The starting design was an antibody Fv set against a NIPSNAP domain-containing protein, with its heavy and light loops spread over helices and the neighboring strands and loops.

Target sequence: MIHQLRIYEIFEHNKSAFHARFRDHAQRIMRKYGFEIVSMWEANSSQRTEFVYLLTWPDEVTKNAAWAKFMADEEWKEIKRVTSAEHGDLVGSIEDRVLVPTDYSPAFPGSS

Starting design: VH: EVTLKESGPALVKPTQTLTLTCTFSGFSLSTSNMDFGWIRQPPGKALEWLANIYWYDEKVYNPSLKNRLTISKDTSKNQVVLTMTNMDPVDTATYYCARQLWASFPVWGQGTMVTVSS VL: DIQMTQSPSSLSASVGDRVTITCLASEDISILLAWYQQKPGKAPKLLIYAASNLQSGVPSRFSGSGSGTDYTLTISSLQPEDFATYYCQQGLDNIFTFGGGTKVEIK

The predicted pose of the binder on its target:
């Protein structure tokens, strides 16, 4: 079992459109391909606004297959096209980290 | 350890509405991000998925039964509830609740037998 | 709807035999495939998830393989406690479909 930490740069002027897209479309379409979101947050610093979410996967093969299917999904591609045309880019830079538990990591909810 | 237990009537008459409750222990719906489903099995037959409910309150139903099914959560009672309308003798089955994870069902209740007859 | 064709529907085998059960999906299910064991009067028990991952507490004689449309459960050396019915299940598109089952009986 592995975790995947996703950190998106988002923008104050259009973050309501980002949240609507993620809440109403991205979550649902991700689930089609076996994504499991543990939690999500907004983070703010003096430098930028961020959207942060944590995924859990059985292994890296499953993660890679699911991401390939999600990024190729025709409904998702069309939603990204339409929202970008209407609101501009909703996401800036993306940080992505695969996390492996330590020997002393407590059991995560949903890890059973 | 999470455990699940189904409860509901053992006998239902045709046309009546079935209400089944899945009660959890070792876990709280109010503090956790867990997903659940209902699966049934007619005697001697294969398993049939009915519905799922996700921690963010999205609901998904078997398309062939969608018009007859409603799934909900009651976080105060630590329960998931399935309602199935217009019961028929062909709906006689053991009904299971299960935890859903990674497009599979790793934890199942013991099941509850529901017989539909006059 | 994705259809799951499980074969054989039943088989007879002896303790120590290698047993292979197959599932064919009507379309690519992207390794979103699980295998379950069910004994009479009991709830199903998850054996394999995501095509090849062994569930905790399941003996290593069980293994899963496959991709695309073709998936296989293998029991490398059948034990007395393995006589049961086995089901595959796909979960693509948030729709869950079980195979028809394979009854493994003592020869």
């Amino acid at each position: 079992m592995i975790h995947q930490l996703r950190i998106y740069e988002i923008f104050e002027h259009n973050k309501s459109a980002f949240h609507a897209r993620f809440r109403d479309h991205a979550q649902r379409i991700m689930r089609k391909y076996g994504f499991e979101i543990v939690s999500m947050w907004e983070a703010n610093s003096s430098q930028r606004t961020e959207f942060v979410y944590l995924l859990t996967w059985p292994d890296e093969v499953t993660k890679n297959a699911a991401w390939a299917k999600f990024m190729a999904d025709e409904e998702w591609k069309e939603i990204k096209r339409v929202t970008s045309a209407e609101h501009g880019d909703l996401v800036g830079s993306i940080e992505d980290r695969v996390l492996v538990p330590t020997d002393y990591s407590p059991a995560f909810p949903g890890s059973s | 350890e999470v455990t699940l237990k189904e409860s509901g009537p053992a006998l239902v008459k045709p046309t009546q509405t079935l209400t089944l409750t899945c009660t959890f222990s070792g876990f709280s719906l109010s503090t956790s991000n867990m997903d659940f489903g209902w699966i049934r099995q007619p005697p001697g037959k294969a398993l049939e998925w009915l519905a799922n409910i996700y921690w963010y309150d999205e609901k998904v139903y078997n398309p062939s039964l969608k018009n007859r099914l409603t799934i909900s959560k009651d976080t105060s009672k630590n329960q998931v509830v399935l309602t199935m309308t217009n019961m028929d003798p062909v709906d006689t089955a053991t009904y299971y609740c299960a935890r859903q994870l990674w497009a599979s069902f790793p934890v199942w209740g013991q099941g509850t037998m529901v017989t539909v007859s006059s | 709807d994705i259809q799951m064709t499980q074969s054989p529907s039943s088989l007879s085998a002896s303790v120590g035999d290698r047993v292979t059960i197959t599932c064919l999906a009507s379309e690519d299910i992207s390794i979103l495939l699980a295998w379950y064991q069910q004994k009479p009067g009991k709830a199903p028990k998850l054996l394999i998830y995501a095509a090849s991952n062994l569930q905790s507490g399941v003996p290593s004689r069980f293994s899963g393989s496959g991709s695309g449309t073709d998936y296989t459960l293998t029991i490398s050396s059948l034990q007395p406690e393995d006589f049961a019915t086995y089901y595959c299940q796909q979960g693509l598109d948030n729709i869950f479909t079980f195979g028809g089952g394979t009854k493994v009986e003592i020869k």

Residues are numbered sequentially along each chain. Heavy W102 lay among target M1, E36, T56, W57 and P58, while heavy Y54 and Y56 rested against target R31. The light chain covered target K32, Y33, P58 and K69. All structures and outcomes here were computed, and none was confirmed by experiment.

The first variant, heavy W102R, replaced a tryptophan that, besides its packing, hydrogen-bonded to the backbone of target T56 and, through its own backbone, to target E36. Computed binding fell sharply. The variant could not be placed reliably on the target, suggesting that a flexible, charged side chain was a poor substitute for the broad ring.

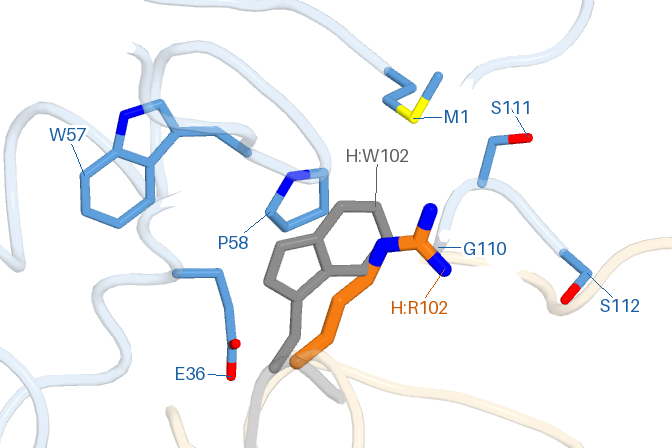
Heavy W102R is laid onto the earlier pose near target M1, E36, W57 and P58, with the old side chain gray, the new one orange and target residues blue. The close-ups each come from a single predicted structure, whose polar contacts are dashed; the text counts only contacts that most of the models share.

Heavy Q100Y+W102K changed the same tryptophan along with a glutamine that grazed target R31 and E36. This was expected to be a much weaker binder than the start. No dependable pose emerged. Losing the ring was a plausible cause, though the two changes were not separated.

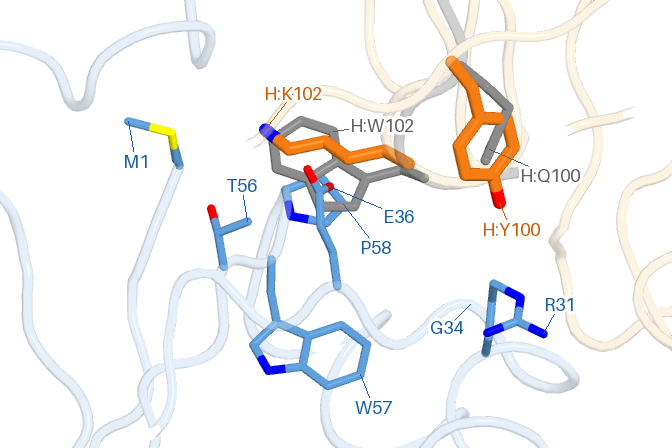
Heavy Q100Y+W102K is shown with target M1, R31, E36, W57 and P58.

In heavy E58Q+W102A, the tryptophan was exchanged together with a glutamate in slight contact with target R28. The pair was computed to be highly unfavorable, and its placement was uncertain. Alanine probably left the ring's space empty, while the effect of heavy Q58 remained unknown.

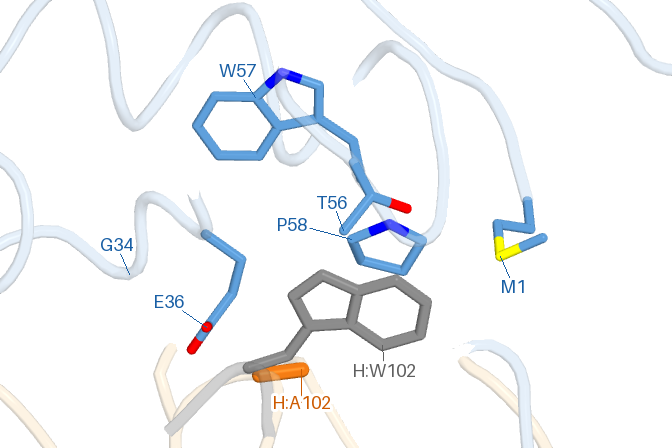
Heavy W102A is laid onto the earlier pose among target M1, E36, T56, W57 and P58.

Heavy W102Q put a neutral amide where the ring had met target M1, E36 and T56 through P58. It underperformed the start in silico by a wide margin. Again there was no trustworthy pose, which suggested that added positive charge was not the whole problem and that lost packing mattered.

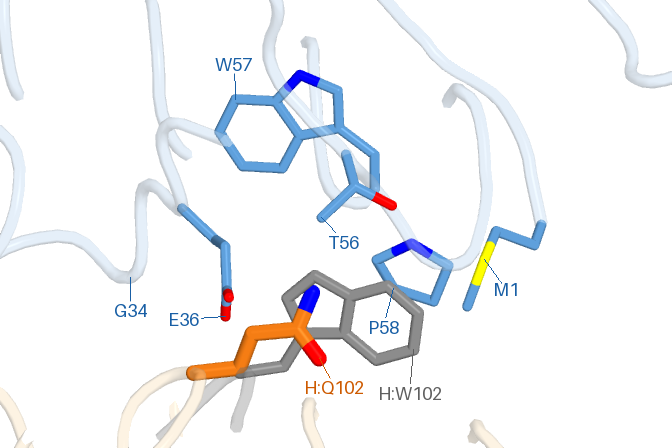
Heavy W102Q appears beside target M1, E36, T56, W57 and P58.

Heavy Y56D, in CDR-H2, replaced a tyrosine that lay against target R31 and hydrogen-bonded to it. The change was expected to enhance affinity greatly, and the variant became the best design so far. The aspartate formed a salt bridge with target R31 and a hydrogen bond with target Q27. That arginine also gained a bridge to heavy E58 and lost one to heavy D35. Its positive charge likely suited a compact acid here better than a neutral ring.

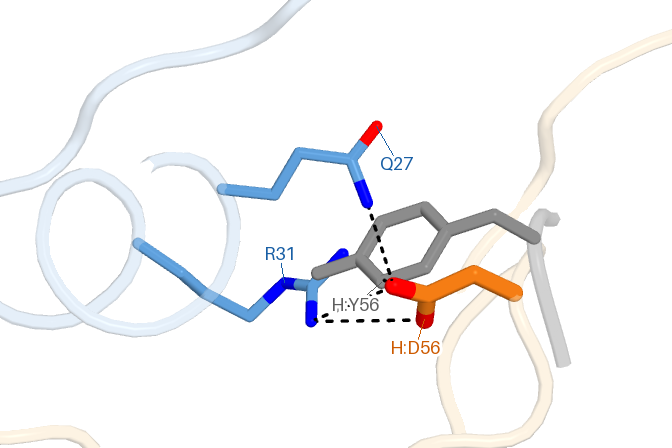
Heavy Y56D is shown with target Q27 and R31.

With heavy D56 carried forward, light S30F+N94S altered residues resting on target K69 and R31, respectively. Computed binding went down. Light F30 still met target K69, but light D28 lost its salt bridge to that lysine, and light S94 only brushed target R31 and K32. Either the missing bridge or the reduced packing could have been responsible.

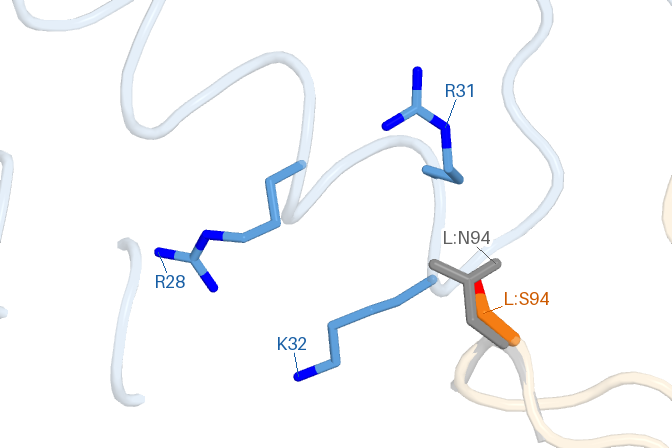
Light N94S appears near target R28, R31 and K32.

Light D93E lengthened a CDR-L3 residue whose backbone hydrogen-bonded to that of target K32. Predicted binding was essentially unchanged, and the change was not kept. Glutamate preserved the bond and added packing against the lysine, apparently to little benefit.

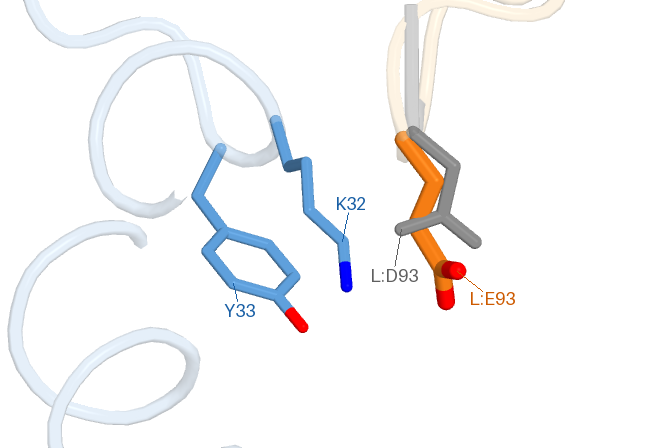
Light D93E is drawn with target K32 and Y33.

Light Y49R replaced a framework tyrosine lying against target P58. This was expected to reduce affinity substantially. Arginine scarcely reached the proline, light A50 shifted from target P58 to T62, and light I31 moved from target V61 and T62 to A65. Aromatic faces pack well against proline, so removing this one may have unsettled the nearby light chain contacts.

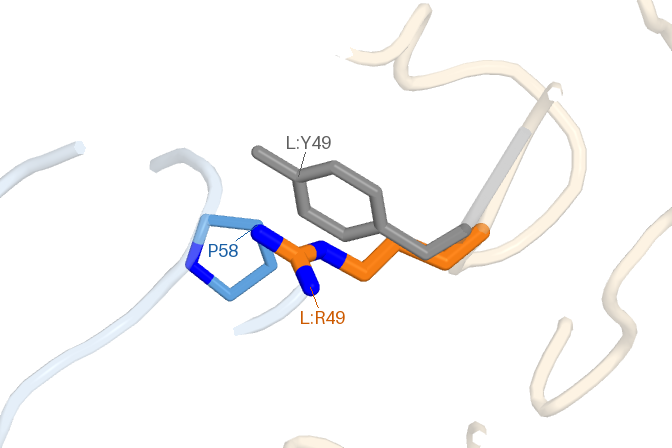
Light Y49R is shown beside target P58.

Heavy E58D+R99Q came together with light G91W. Heavy E58 had touched target R28 and paired with R31, heavy R99 had hydrogen-bonded to target G110 and S112, and light G91 had skimmed target K32. The combination was computed to be unfavorable. Heavy D58 kept the salt bridge and light W91 spread over target R31 through G34, but heavy Q99 lost the hydrogen bonds. Light L32 also left target Y33, and the bridge from light D28 to target K69 disappeared. These losses perhaps outweighed the new packing.

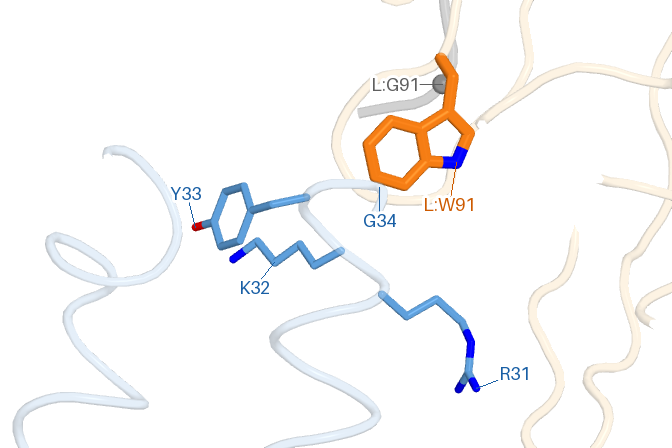
Light G91W appears with target R31, K32, Y33 and G34.

Heavy W102F + light D93L changed the tryptophan beside target W57 and P58 and the aspartate bonded through its backbone to target K32. The variant outperformed the best design so far in silico, and both changes were carried forward. Heavy F102 retained the tryptophan's packing partners and the backbone bond to target E36, losing the bond to T56. Light L93 kept its backbone bond and settled against target K32 and Y33. An aromatic ring thus seemed sufficient at heavy 102, and leucine may have added useful nonpolar contact, but neither change could be credited alone.

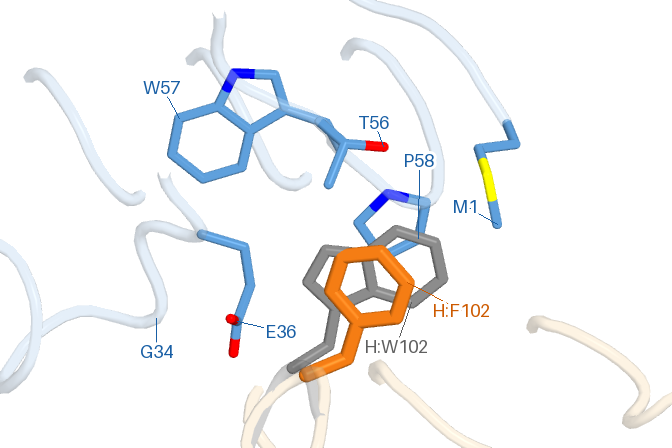
Heavy W102F is drawn among target M1, E36, T56, W57 and P58.

Heavy L101Y was combined with light Y49F+G91D. The leucine had leaned on target E36, the tyrosine had covered target P58, and the glycine had lain just within reach of target K32. The result was expected to be a weaker binder. Each new residue kept much the same contacts, and heavy R99 gained a hydrogen bond to the backbone of target G110, so the contacts did not explain the decline.

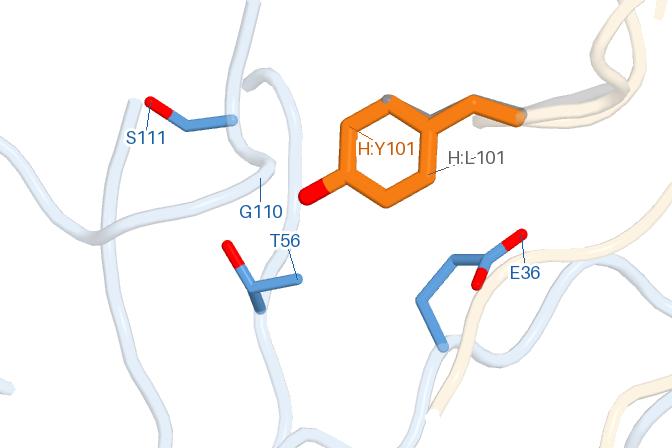
Heavy L101Y is shown near target E36, T56, G110 and S111.

Heavy W55Y exchanged a CDR-H2 ring that touched target Q27 and M40. Computed binding held about level, and the tryptophan stayed. Tyrosine gave up that packing for a hydrogen bond to target Q27, while heavy R99 bonded to the backbone of target G110, possibly an even trade.

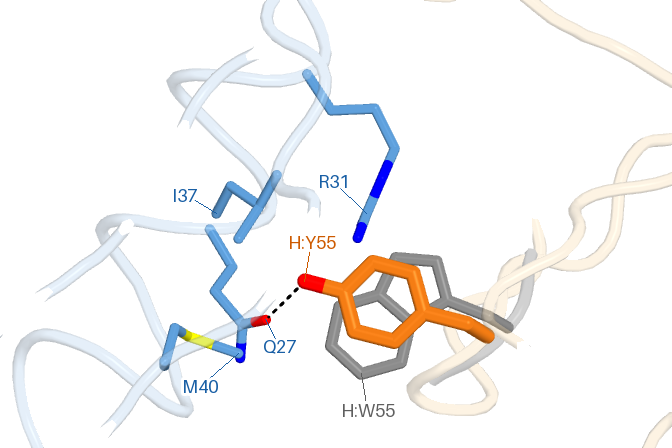
Heavy W55Y appears with target Q27, R31, I37 and M40.

Heavy F27Q altered a CDR-H1 residue with no consistent target contact. It was computed to be roughly neutral and was not adopted. Glutamine reached target G110 while heavy W55 lost contact with target Q27, and these shifts may have cancelled or simply mattered little.

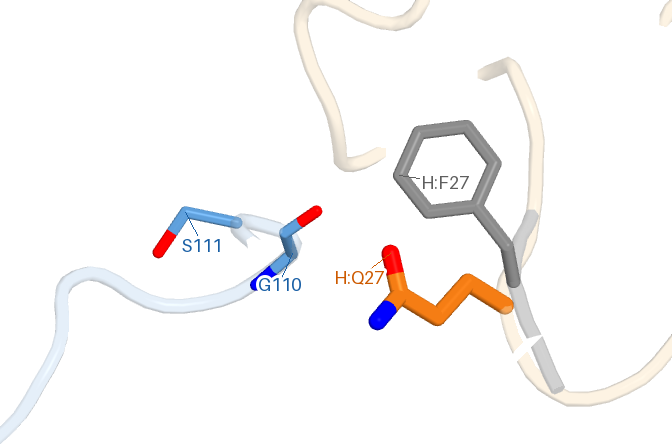
Heavy F27Q is drawn beside target G110 and S111.

Heavy W55Y returned alongside light I31L+L92F. The tryptophan had contacted target Q27 and M40, the isoleucine target V61 and T62, and the leucine target Y33. Computed binding went up, making this the best design so far. Heavy Y55 hydrogen-bonded to target Q27 while still touching M40, light L31 kept only target V61, and light F92 spanned target Y33 and K69. Heavy R99 also bonded to target G110, and light N94 reached target K32. Since heavy W55Y alone had been neutral, the gain likely involved the light changes, perhaps through the wider reach of phenylalanine.

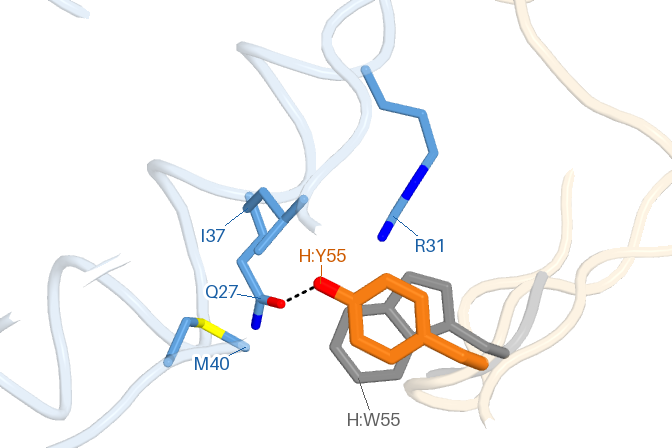
Heavy W55Y is shown in this combination near target Q27, R31, I37 and M40.

Heavy E58Y replaced the glutamate that rested on target R28 and formed a salt bridge with R31. It performed about equally in silico and was not retained. Tyrosine lay against both arginines, and ring packing may have compensated for the lost charge pair.

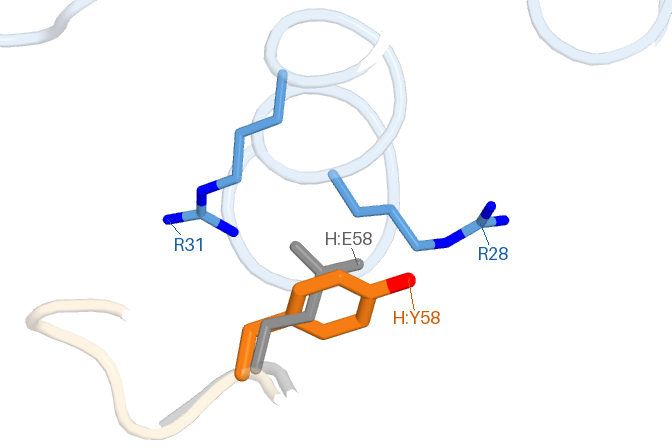
Heavy E58Y appears with target R28 and R31.

The best design overall carried heavy W55Y+Y56D+W102F and light I31L+L92F+D93L. It had a confidently modelled interface and was expected to be a much stronger binder than the start.

Final design: VH: EVTLKESGPALVKPTQTLTLTCTFSGFSLSTSNMDFGWIRQPPGKALEWLANIYYDDEKVYNPSLKNRLTISKDTSKNQVVLTMTNMDPVDTATYYCARQLFASFPVWGQGTMVTVSS VL: DIQMTQSPSSLSASVGDRVTITCLASEDISLLLAWYQQKPGKAPKLLIYAASNLQSGVPSRFSGSGSGTDYTLTISSLQPEDFATYYCQQGFLNIFTFGGGTKVEIK

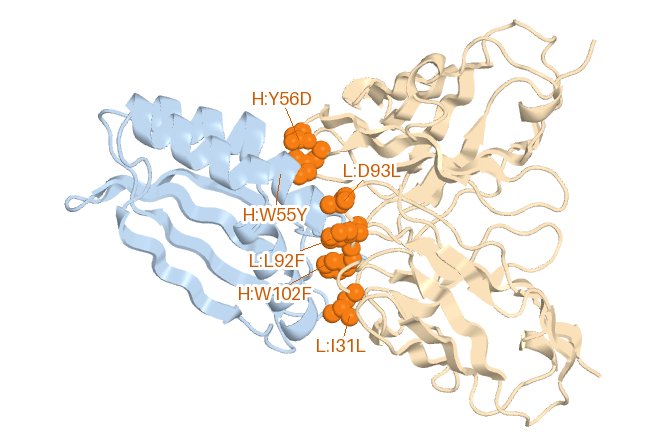
The final complex is shown with the target pale blue, the binder pale orange and side chains that differ from the start as orange spheres.

For this target, the predictions favored an aromatic ring at heavy 102 against target M1, E36 and T56 through P58, another at light 49 against target P58, and aspartate at heavy 56 facing target R31. Nonpolar side chains at light 92 and 93 appeared to suit the surface around target Y33, though that evidence came only from combined changes. Heavy 55 accepted tryptophan or tyrosine, and heavy 58 glutamate or tyrosine. The predictions argued against small or flexible polar residues at heavy 102, against arginine at light 49 and, more tentatively, against added bulk that cost light D28 its salt bridge with target K69.